The surface to be covered is a mostly helical patch on an RCK N-terminal domain-containing protein from a bioreactor metagenome. It presents isoleucine, leucine, valine and methionine side chains, with amides and charged groups among and around them.

The target sequence, which may be a single domain of the protein: MYIIIAGCSKVGAILVKKLSEEGHDVAVIDRDPEKFEQLGNGCNCMTITGVPIDEDVLKEAGIEKADALAAVTDDDNTNIMIAQIARQLYRVPKVLLETDDPERQRVLTIMGLQIICPTTLTVESFFSEMLNEEGK

The starting design, a 76-residue minibinder: QRLERYLRFFKRLLKRIFFFIKLLLIFLEQRAEENEDEDEDDEEEVAEVIDFYADLIVEEIKRFIKEVEEEEKKDQ

Predicted structure:
């Protein structure tokens, strides 16, 4: 698959490394090239320095032929913009975004976006562990 | 220059607002192309999406104001 990771955050860097190790073609975008140091010297991926809402940057990353995109920058509103550009303008088949605001999930689902909310996931993990479901 | 920094903040704000407006218009046009009479649930969903984009625009304006205020403090 050809996959775009918009944002070389902690989540983004780990995702890039894992997807590359599985043999996928990965492009990663970040405005700060120092963030790419998280990937190490052996990552077989394409790095693109630029603002990820810039259509020229997205085209350089190959958005017109992308099979999937994950928006994982540090800014939720930027992630929403990237995801909507990918889904609505470029018709990328699989678009995921990170948002840390669970109240946005309903309306983003109405627009057909798939959301990963770290706050919701974290709460679910604490709730499960505090109620002591043995074996998980 | 202070004025040049404010112009950069403002240009960034305008670009982000125009993206949100463009995306809202695309959504509205796609919903309008449905060839059946829409029911009340569709109208409520459209209103919710409009409110969502309006809230995003307000957030960007608030962030811009905060950035300007912080820049003013640095120059004191």
């Amino acid at each position: 698959m050809y996959i775009i990771i918009a944002g070389c955050s902690k989540v983004g860097a780990i995702l890039v490394k894992k997807l590359s190790e599985e043999g996928h073609d990965v492009a990663v975008i970040d405005r700060d090239p120092e963030k790419f140091e998280q990937l190490g010297n052996g990552c077989n991926c394409m790095t693109i320095t630029g603002v990820p809402i810039d259509e020229d940057v997205l085209k350089e990353a190959g958005i017109e032929k992308a099979d999937a995109l994950a928006a994982v920058t540090d800014d939720d509103n930027t992630n929403i913009m990237i995801a909507q550009i990918a889904r609505q303008l470029y018709r990328v088949p699989k678009v995921l975004l990170e948002t840390d605001d669970p109240e946005r999930q309903r309306v983003l689902t109405i627009m057909g976006l798939q959301i990963i909310c770290p706050t919701t996931l974290t709460v679910e993990s604490f709730f499960s562990e505090m109620l002591n479901e043995e074996g998980k | 220059q202070r004025l040049e920094r404010y112009l950069r903040f403002f240009k960034r704000l305008l670009k982000r607002i125009f993206f949100f407006i463009k995306l809202l218009l695309i959504f509205l046009e796609q919903r309008a192309e449905e060839n059946e009479d829409e029911d009340e649930d569709d109208e409520e969903e459209v209103a919710e999406v409009i409110d969502f984009y309006a809230d995003l625009i307000v957030e960007e304006i608030k962030r811009f104001i905060k950035e300007v205020e912080e820049e003013e403090k640095k120059d004191q």

Every structure and outcome here is computed, from predicted complexes assessed where the two chains meet, and none is measured.

Two binder helices face the target. On helix 1, Arg16 forms a salt bridge with target Asp75, Phe19 and Phe20 lie against target Met81, and Leu23 rests on target Gln84. On helix 2, Phe52 sits among target Ile80, Arg104, Val107, Leu108 and Met111, while Glu48 and Glu59 pair with target Arg106 and Arg104, respectively. Each round mutates the best design so far, the current lead, and is compared with it.

Round 1 combines F20H and L56F. With both installed, the design is predicted to be an inferior binder. Beforehand, binder Phe20 covers target Asn77 and Met81, and binder Leu56 touches target Ile80. The variant cannot be placed reliably on the target, so its contacts are unknown. Histidine may be too polar for the methionine surface, or phenylalanine too bulky at position 56, but the two effects cannot be separated. The starting design remains the current lead.

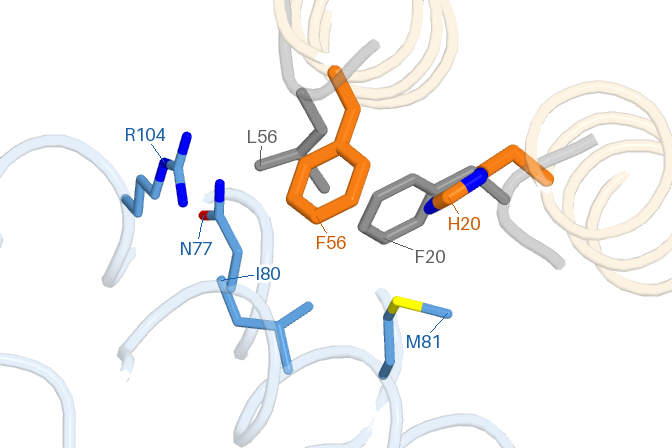
F20H and L56F near target Asn77, Ile80, Met81 and Arg104, with old side chains in gray, new ones in orange and target residues in blue. In every panel, a dashed line is a polar contact in that particular model; only those that persist from model to model count as bonds in the text.

Round 2 is F20W, and the bottom line is greatly improved predicted binding. Tryptophan keeps the phenylalanine's contacts with target Asn77 and Met81 and also reaches Ile80. Its larger ring system probably buries more of this largely nonpolar spot. Elsewhere, binder Lys15 gains a salt bridge to target Asp54, binder Ile26 meets target Gln88, and binder Arg31 hydrogen-bonds to the backbone of target Ile110. In exchange, binder Leu56 leaves Ile80 and binder Glu60 loses its hydrogen bond to Asn77. F20W is carried forward.

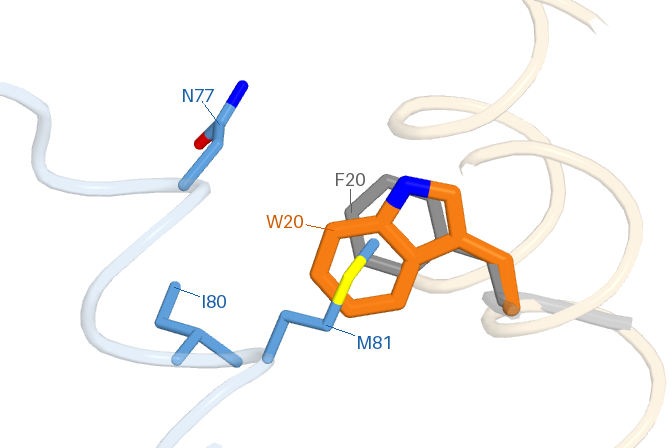
F20W beside target Asn77, Ile80 and Met81.

In round 3, the F52R variant's modelled grip on the target is far looser than before. The phenylalanine ring lies among target Ile80, Val107, Leu108 and Met111, with Arg104 alongside. No dependable complex emerges with arginine in its place. A likely reason is that burying a charge among hydrocarbon groups is costly, especially next to another positive charge. Phe52 stays.

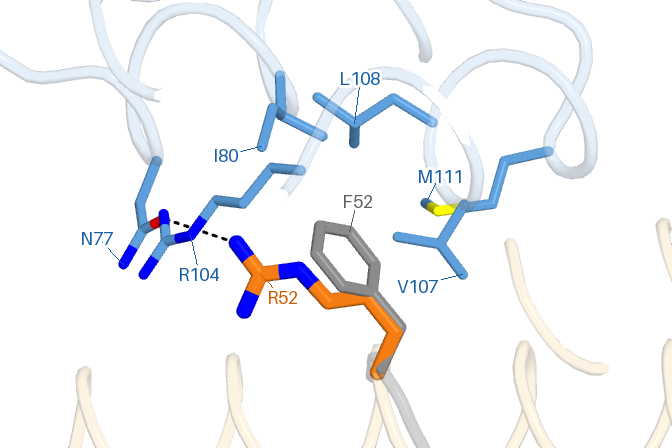
F52R among target Ile80, Arg104, Val107, Leu108 and Met111.

With E45D and F52Y installed in round 4, the design is expected to prove a far inferior binder. In the current lead, binder Glu45 leans on target Ile110 and Phe52 occupies its hydrophobic site; how the variant would sit is uncertain. Aspartate shortens the reach of position 45, and tyrosine brings a hydroxyl that may find no partner among nonpolar neighbours. Either could be responsible, and neither is kept.

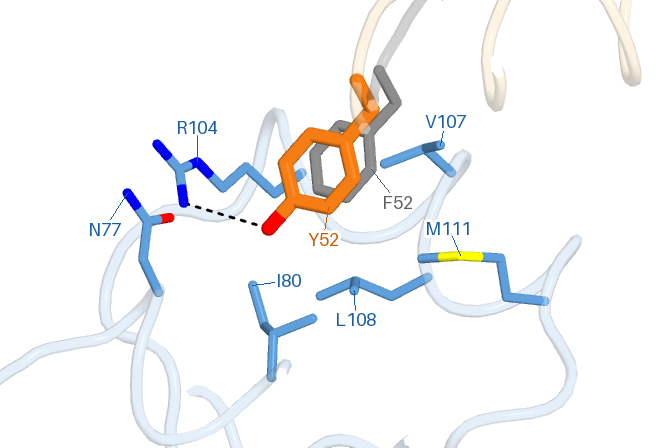
F52Y with target Ile80, Arg104, Val107, Leu108 and Met111.

The bottom line on Y53F, in round 5, is poorer predicted binding. Binder Tyr53 hydrogen-bonds to target Gln84 and lies against Met111. Phenylalanine still touches both, but has no hydroxyl to make the bond, which plausibly contributes to the loss. Helix 1 contacts change too: among other shifts, binder Phe27 gains target Met111, while binder Lys15, Lys22 and Ile26 part from target Asp54, Leu89 and Gln88, respectively. The tyrosine is retained.

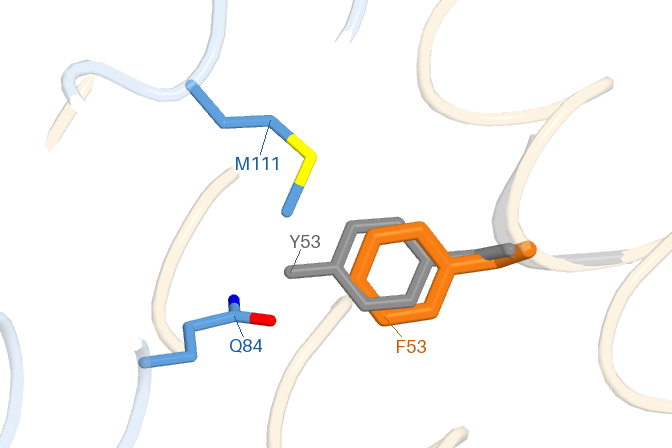
Y53F next to target Gln84 and Met111.

Round 6 brings E59K, and the computed grip is much looser than before. Binder Glu59 hydrogen-bonds to target Asn77 and forms a salt bridge with Arg104. The lysine variant yields no trustworthy arrangement to inspect, but reversing the charge would put a cation beside that arginine, so repulsion is a reasonable inference. The mutation is dropped.

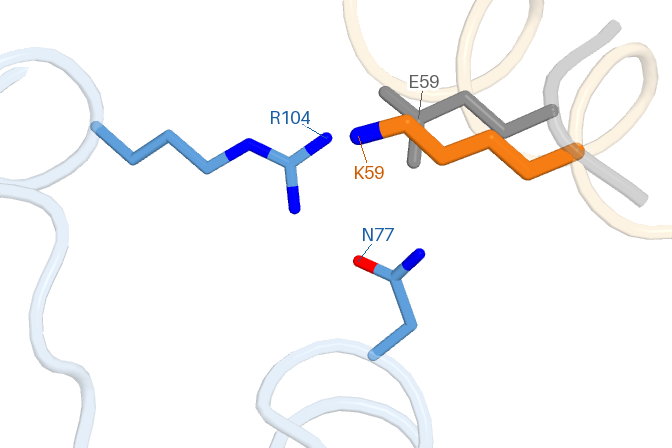
E59K near target Asn77 and Arg104.

With E45Y installed in round 7, the prediction is a greatly inferior binder. The original glutamate rests against target Ile110. An aromatic ring might seem a good partner for isoleucine, yet the variant has no well-defined position on the target. Extra bulk or the loss of negative charge near target Arg106 could matter, though the contacts do not settle it. Glu45 remains.

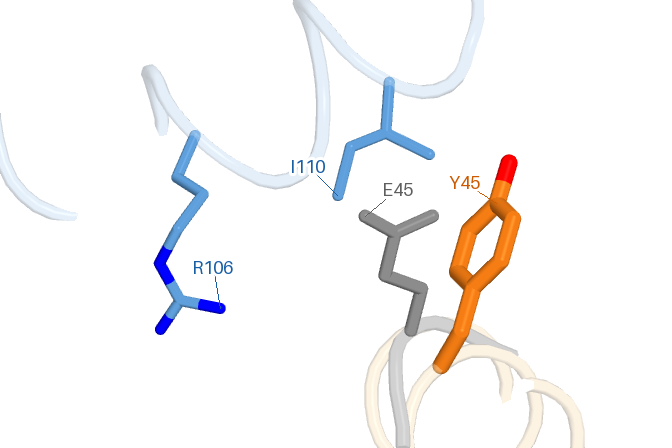
E45Y beside target Arg106 and Ile110.

Round 8 is E59Q, and it comes down to improved predicted binding. Glutamine preserves the hydrogen bond to target Asn77 and gives up the salt bridge to Arg104. Set beside E59K, this suggests that the site needs no negative charge but dislikes a positive one, and a neutral amide may be cheaper to withdraw from water. The other changes do not explain the gain: binder Arg31 and Tyr53 lose their hydrogen bonds to the target, and binder Arg12 comes near the target's own Arg31. E59Q joins F20W in the current lead.

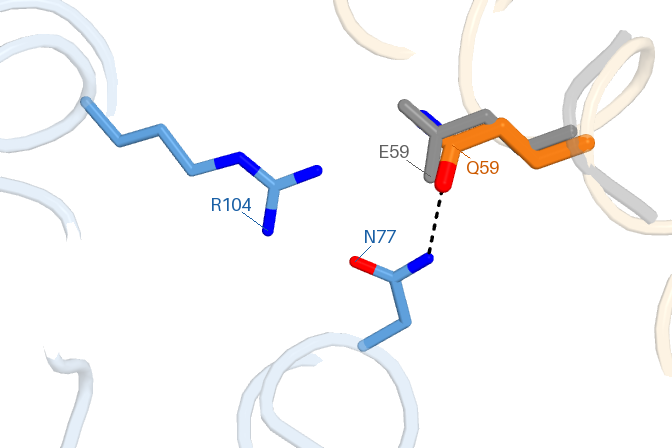
E59Q with target Asn77 and Arg104.

In round 9, the L56M variant's hold on the target is predicted to be far looser. Binder Leu56 now lies against target Asn77. Methionine keeps that contact and extends to Arg104, while binder Val49 loses touch with target Ile110. These small shifts hardly account for so large a drop; perhaps branched leucine fits the space better than a longer, more flexible chain. Leu56 is kept.

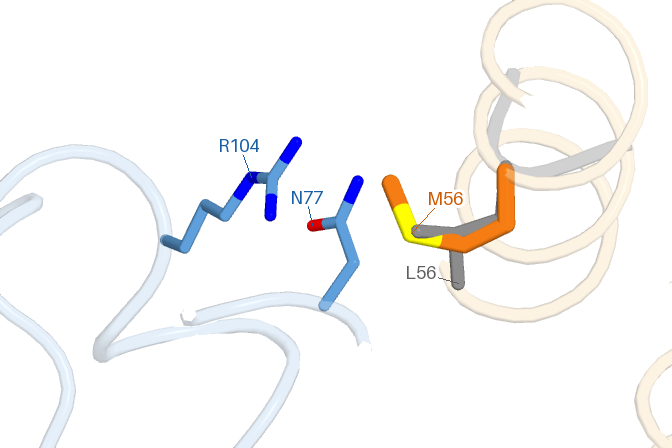
L56M near target Asn77 and Arg104.

With F9L and L23F installed in round 10, the design is expected to be a superior binder. Position 9 makes no lasting target contact with either side chain. At position 23, leucine touches only target Gln84, whereas phenylalanine spreads across Gln84, Ile85, Gln88 and Leu89. Binder Tyr53 also recovers its hydrogen bond to Gln84, although binder Lys15 and Phe19 lose target Asp54 and Ile53, respectively. The broader packing is an attractive explanation, but neither mutation is tested alone, so the gain belongs to the pair. Both enter the current lead.

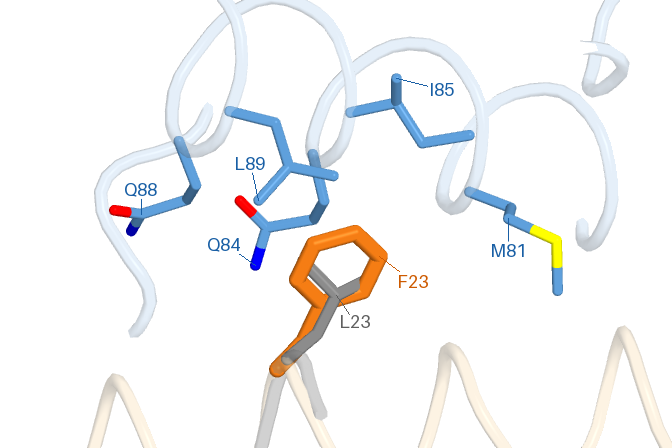
L23F against target Met81, Gln84, Ile85, Gln88 and Leu89.

Round 11 pairs E45N with L56K, and the bottom line is much poorer computed binding. Both new residues keep the old packing and add a hydrogen bond, binder Asn45 to target Arg106 and binder Lys56 to target Asn77. However, binder Arg16 loses its hydrogen bond to target Thr78, and binder Phe52 slips off target Ile80. Those losses, or a lysine near target Arg104, may outweigh the new bonds. Blame cannot be divided between the mutations, and both are discarded.

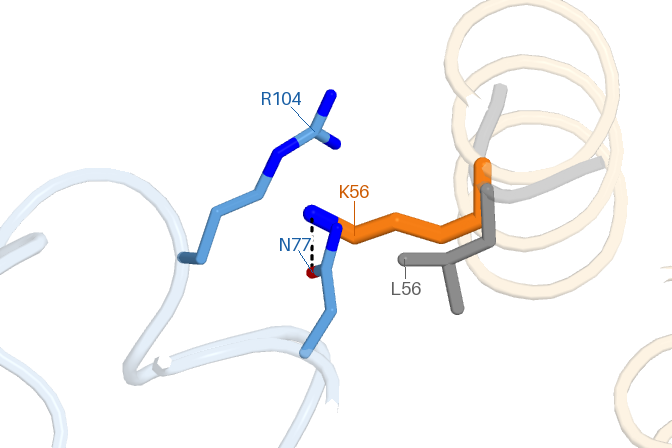
L56K beside target Asn77 and Arg104.

The V49H variant of round 12 has a far looser predicted grip. Binder Val49 nestles against target Ile110 and Met111, while histidine reaches only Met111. Binder Phe27 also loses Ile110, and binder Ile26 and Gln30 both let go of target Gln88. New contacts from binder Phe19 to target Ile53 and from binder Asp55 to target Arg104 do not compensate. The larger, more polar ring probably disturbs a close hydrophobic fit. Valine stays.

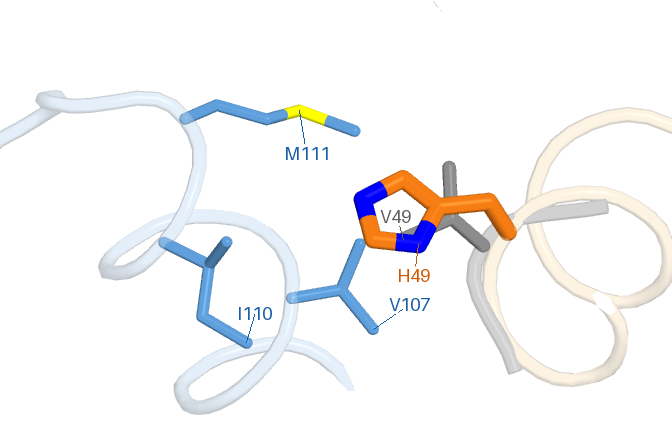
V49H by target Val107, Ile110 and Met111.

With F18K installed in round 13, the design is modelled as a roughly equivalent binder. Neither phenylalanine nor lysine at this helix 1 position engages the target consistently, which probably explains why so drastic a chemical change matters so little. The current lead is unchanged.

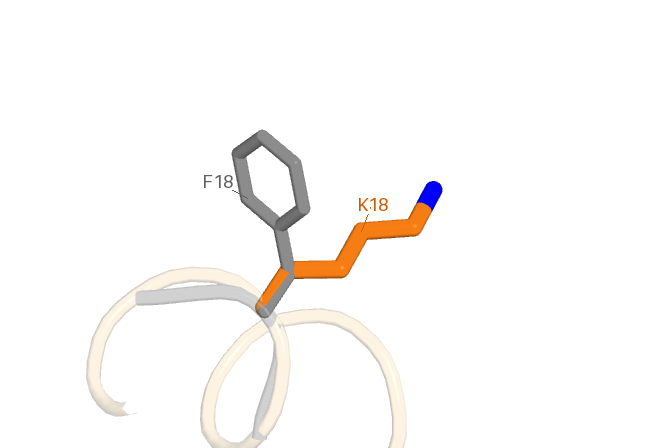
F18K on the binder, with no target residue near enough to draw.

For R12E with L13N, in round 14, the upshot is poorer predicted binding. Neither position has a persistent target contact before or after. Binder Arg16 picks up target Ile53, and binder Phe52 loses target Ile80. The effect may be indirect, since asparagine favors helices less than leucine does and the charge reversal alters local electrostatics, but the contacts give no clear cause. Neither mutation is adopted.

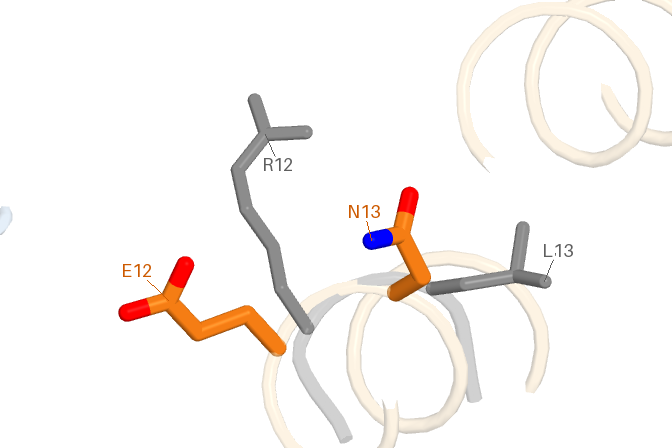
R12E and L13N on the binder, with no target residue in drawing range.

In round 15, the variant carrying F23T and E48D is expected to grip far more loosely. Threonine keeps only target Gln84, giving up the ring's contacts with Ile85, Gln88 and Leu89, and binder Gln30 loses its hydrogen bond to Gln88. Aspartate at position 48 maintains the salt bridge to target Arg106. Lost packing is the more visible suspect, though a cost from the shorter acid cannot be excluded. Both mutations are set aside.

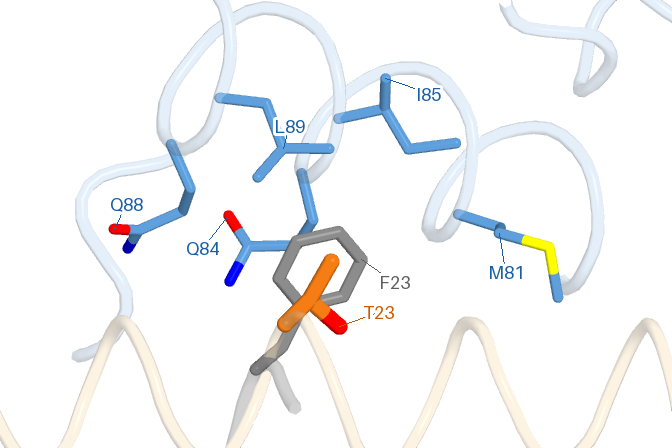
F23T with target Met81, Gln84, Ile85, Gln88 and Leu89.

Round 16 is D75A, and the bottom line is that predicted binding is essentially unaffected. This is the binder's Asp75, in a loop at its C-terminal end, not the target residue of the same number. Neither it nor alanine makes a stable target contact. Binder Lys15 regains its salt bridge to target Asp54 without evident benefit, and the mutation is not carried forward.

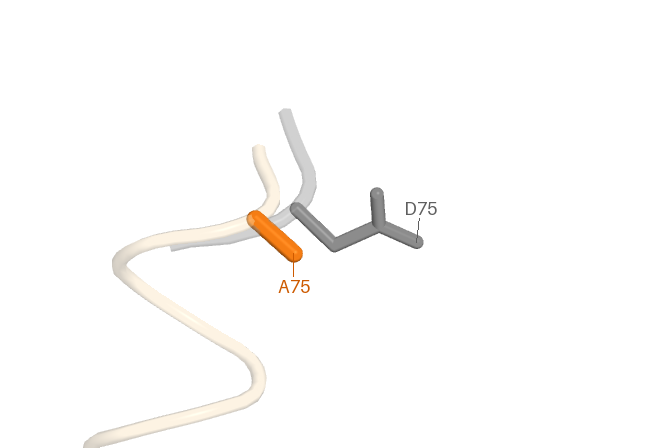
D75A on the binder, with no target residue close enough to show.

The best design overall comes from round 10 and carries F9L, F20W, L23F and E59Q. Its predicted binding is far better than that of the starting design, and its interface is modelled with confidence.

Its sequence: QRLERYLRLFKRLLKRIFFWIKFLLIFLEQRAEENEDEDEDDEEEVAEVIDFYADLIVQEIKRFIKEVEEEEKKDQ

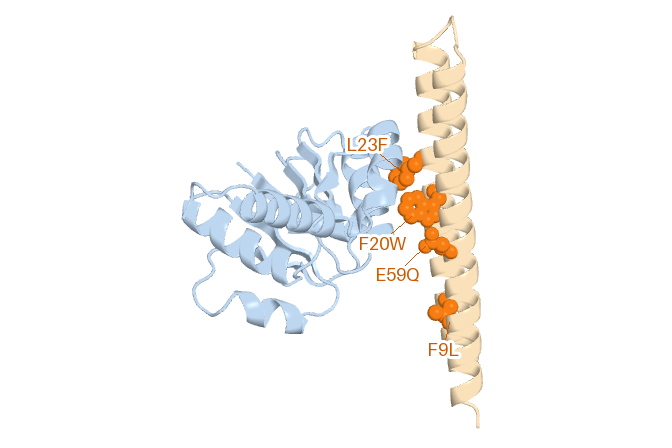
The whole final complex, with the target in pale blue, the binder in pale orange and side chains that differ from the start as orange spheres.

For this target, the predictions favor broad aromatic side chains over the hydrophobic surface. Binder Trp20 covers target Asn77, Ile80 and Met81, and binder Phe52 fills the site lined by target Ile80, Val107, Leu108 and Met111. Binder Phe23 spans target Gln84, Ile85, Gln88 and Leu89, though its support comes only from paired mutations. Branched aliphatic residues, Val49 and Leu56, are preferred on either side of Phe52.

Among polar groups, the predictions favor a neutral amide at binder position 59, facing target Asn77, and tyrosine at 53, facing target Gln84. The best design also retains binder Glu45 against target Ile110, and salt bridges from binder Arg16 and Glu48 to target Asp75 and Arg106. The changes to avoid are positive charge at 52 or 59, histidine at 49, methionine at 56 and tyrosine at 45. Binder positions 18 and 75 appear tolerant, but the paired change at 12 and 13 suggests that even residues without a steady target contact can affect predicted binding.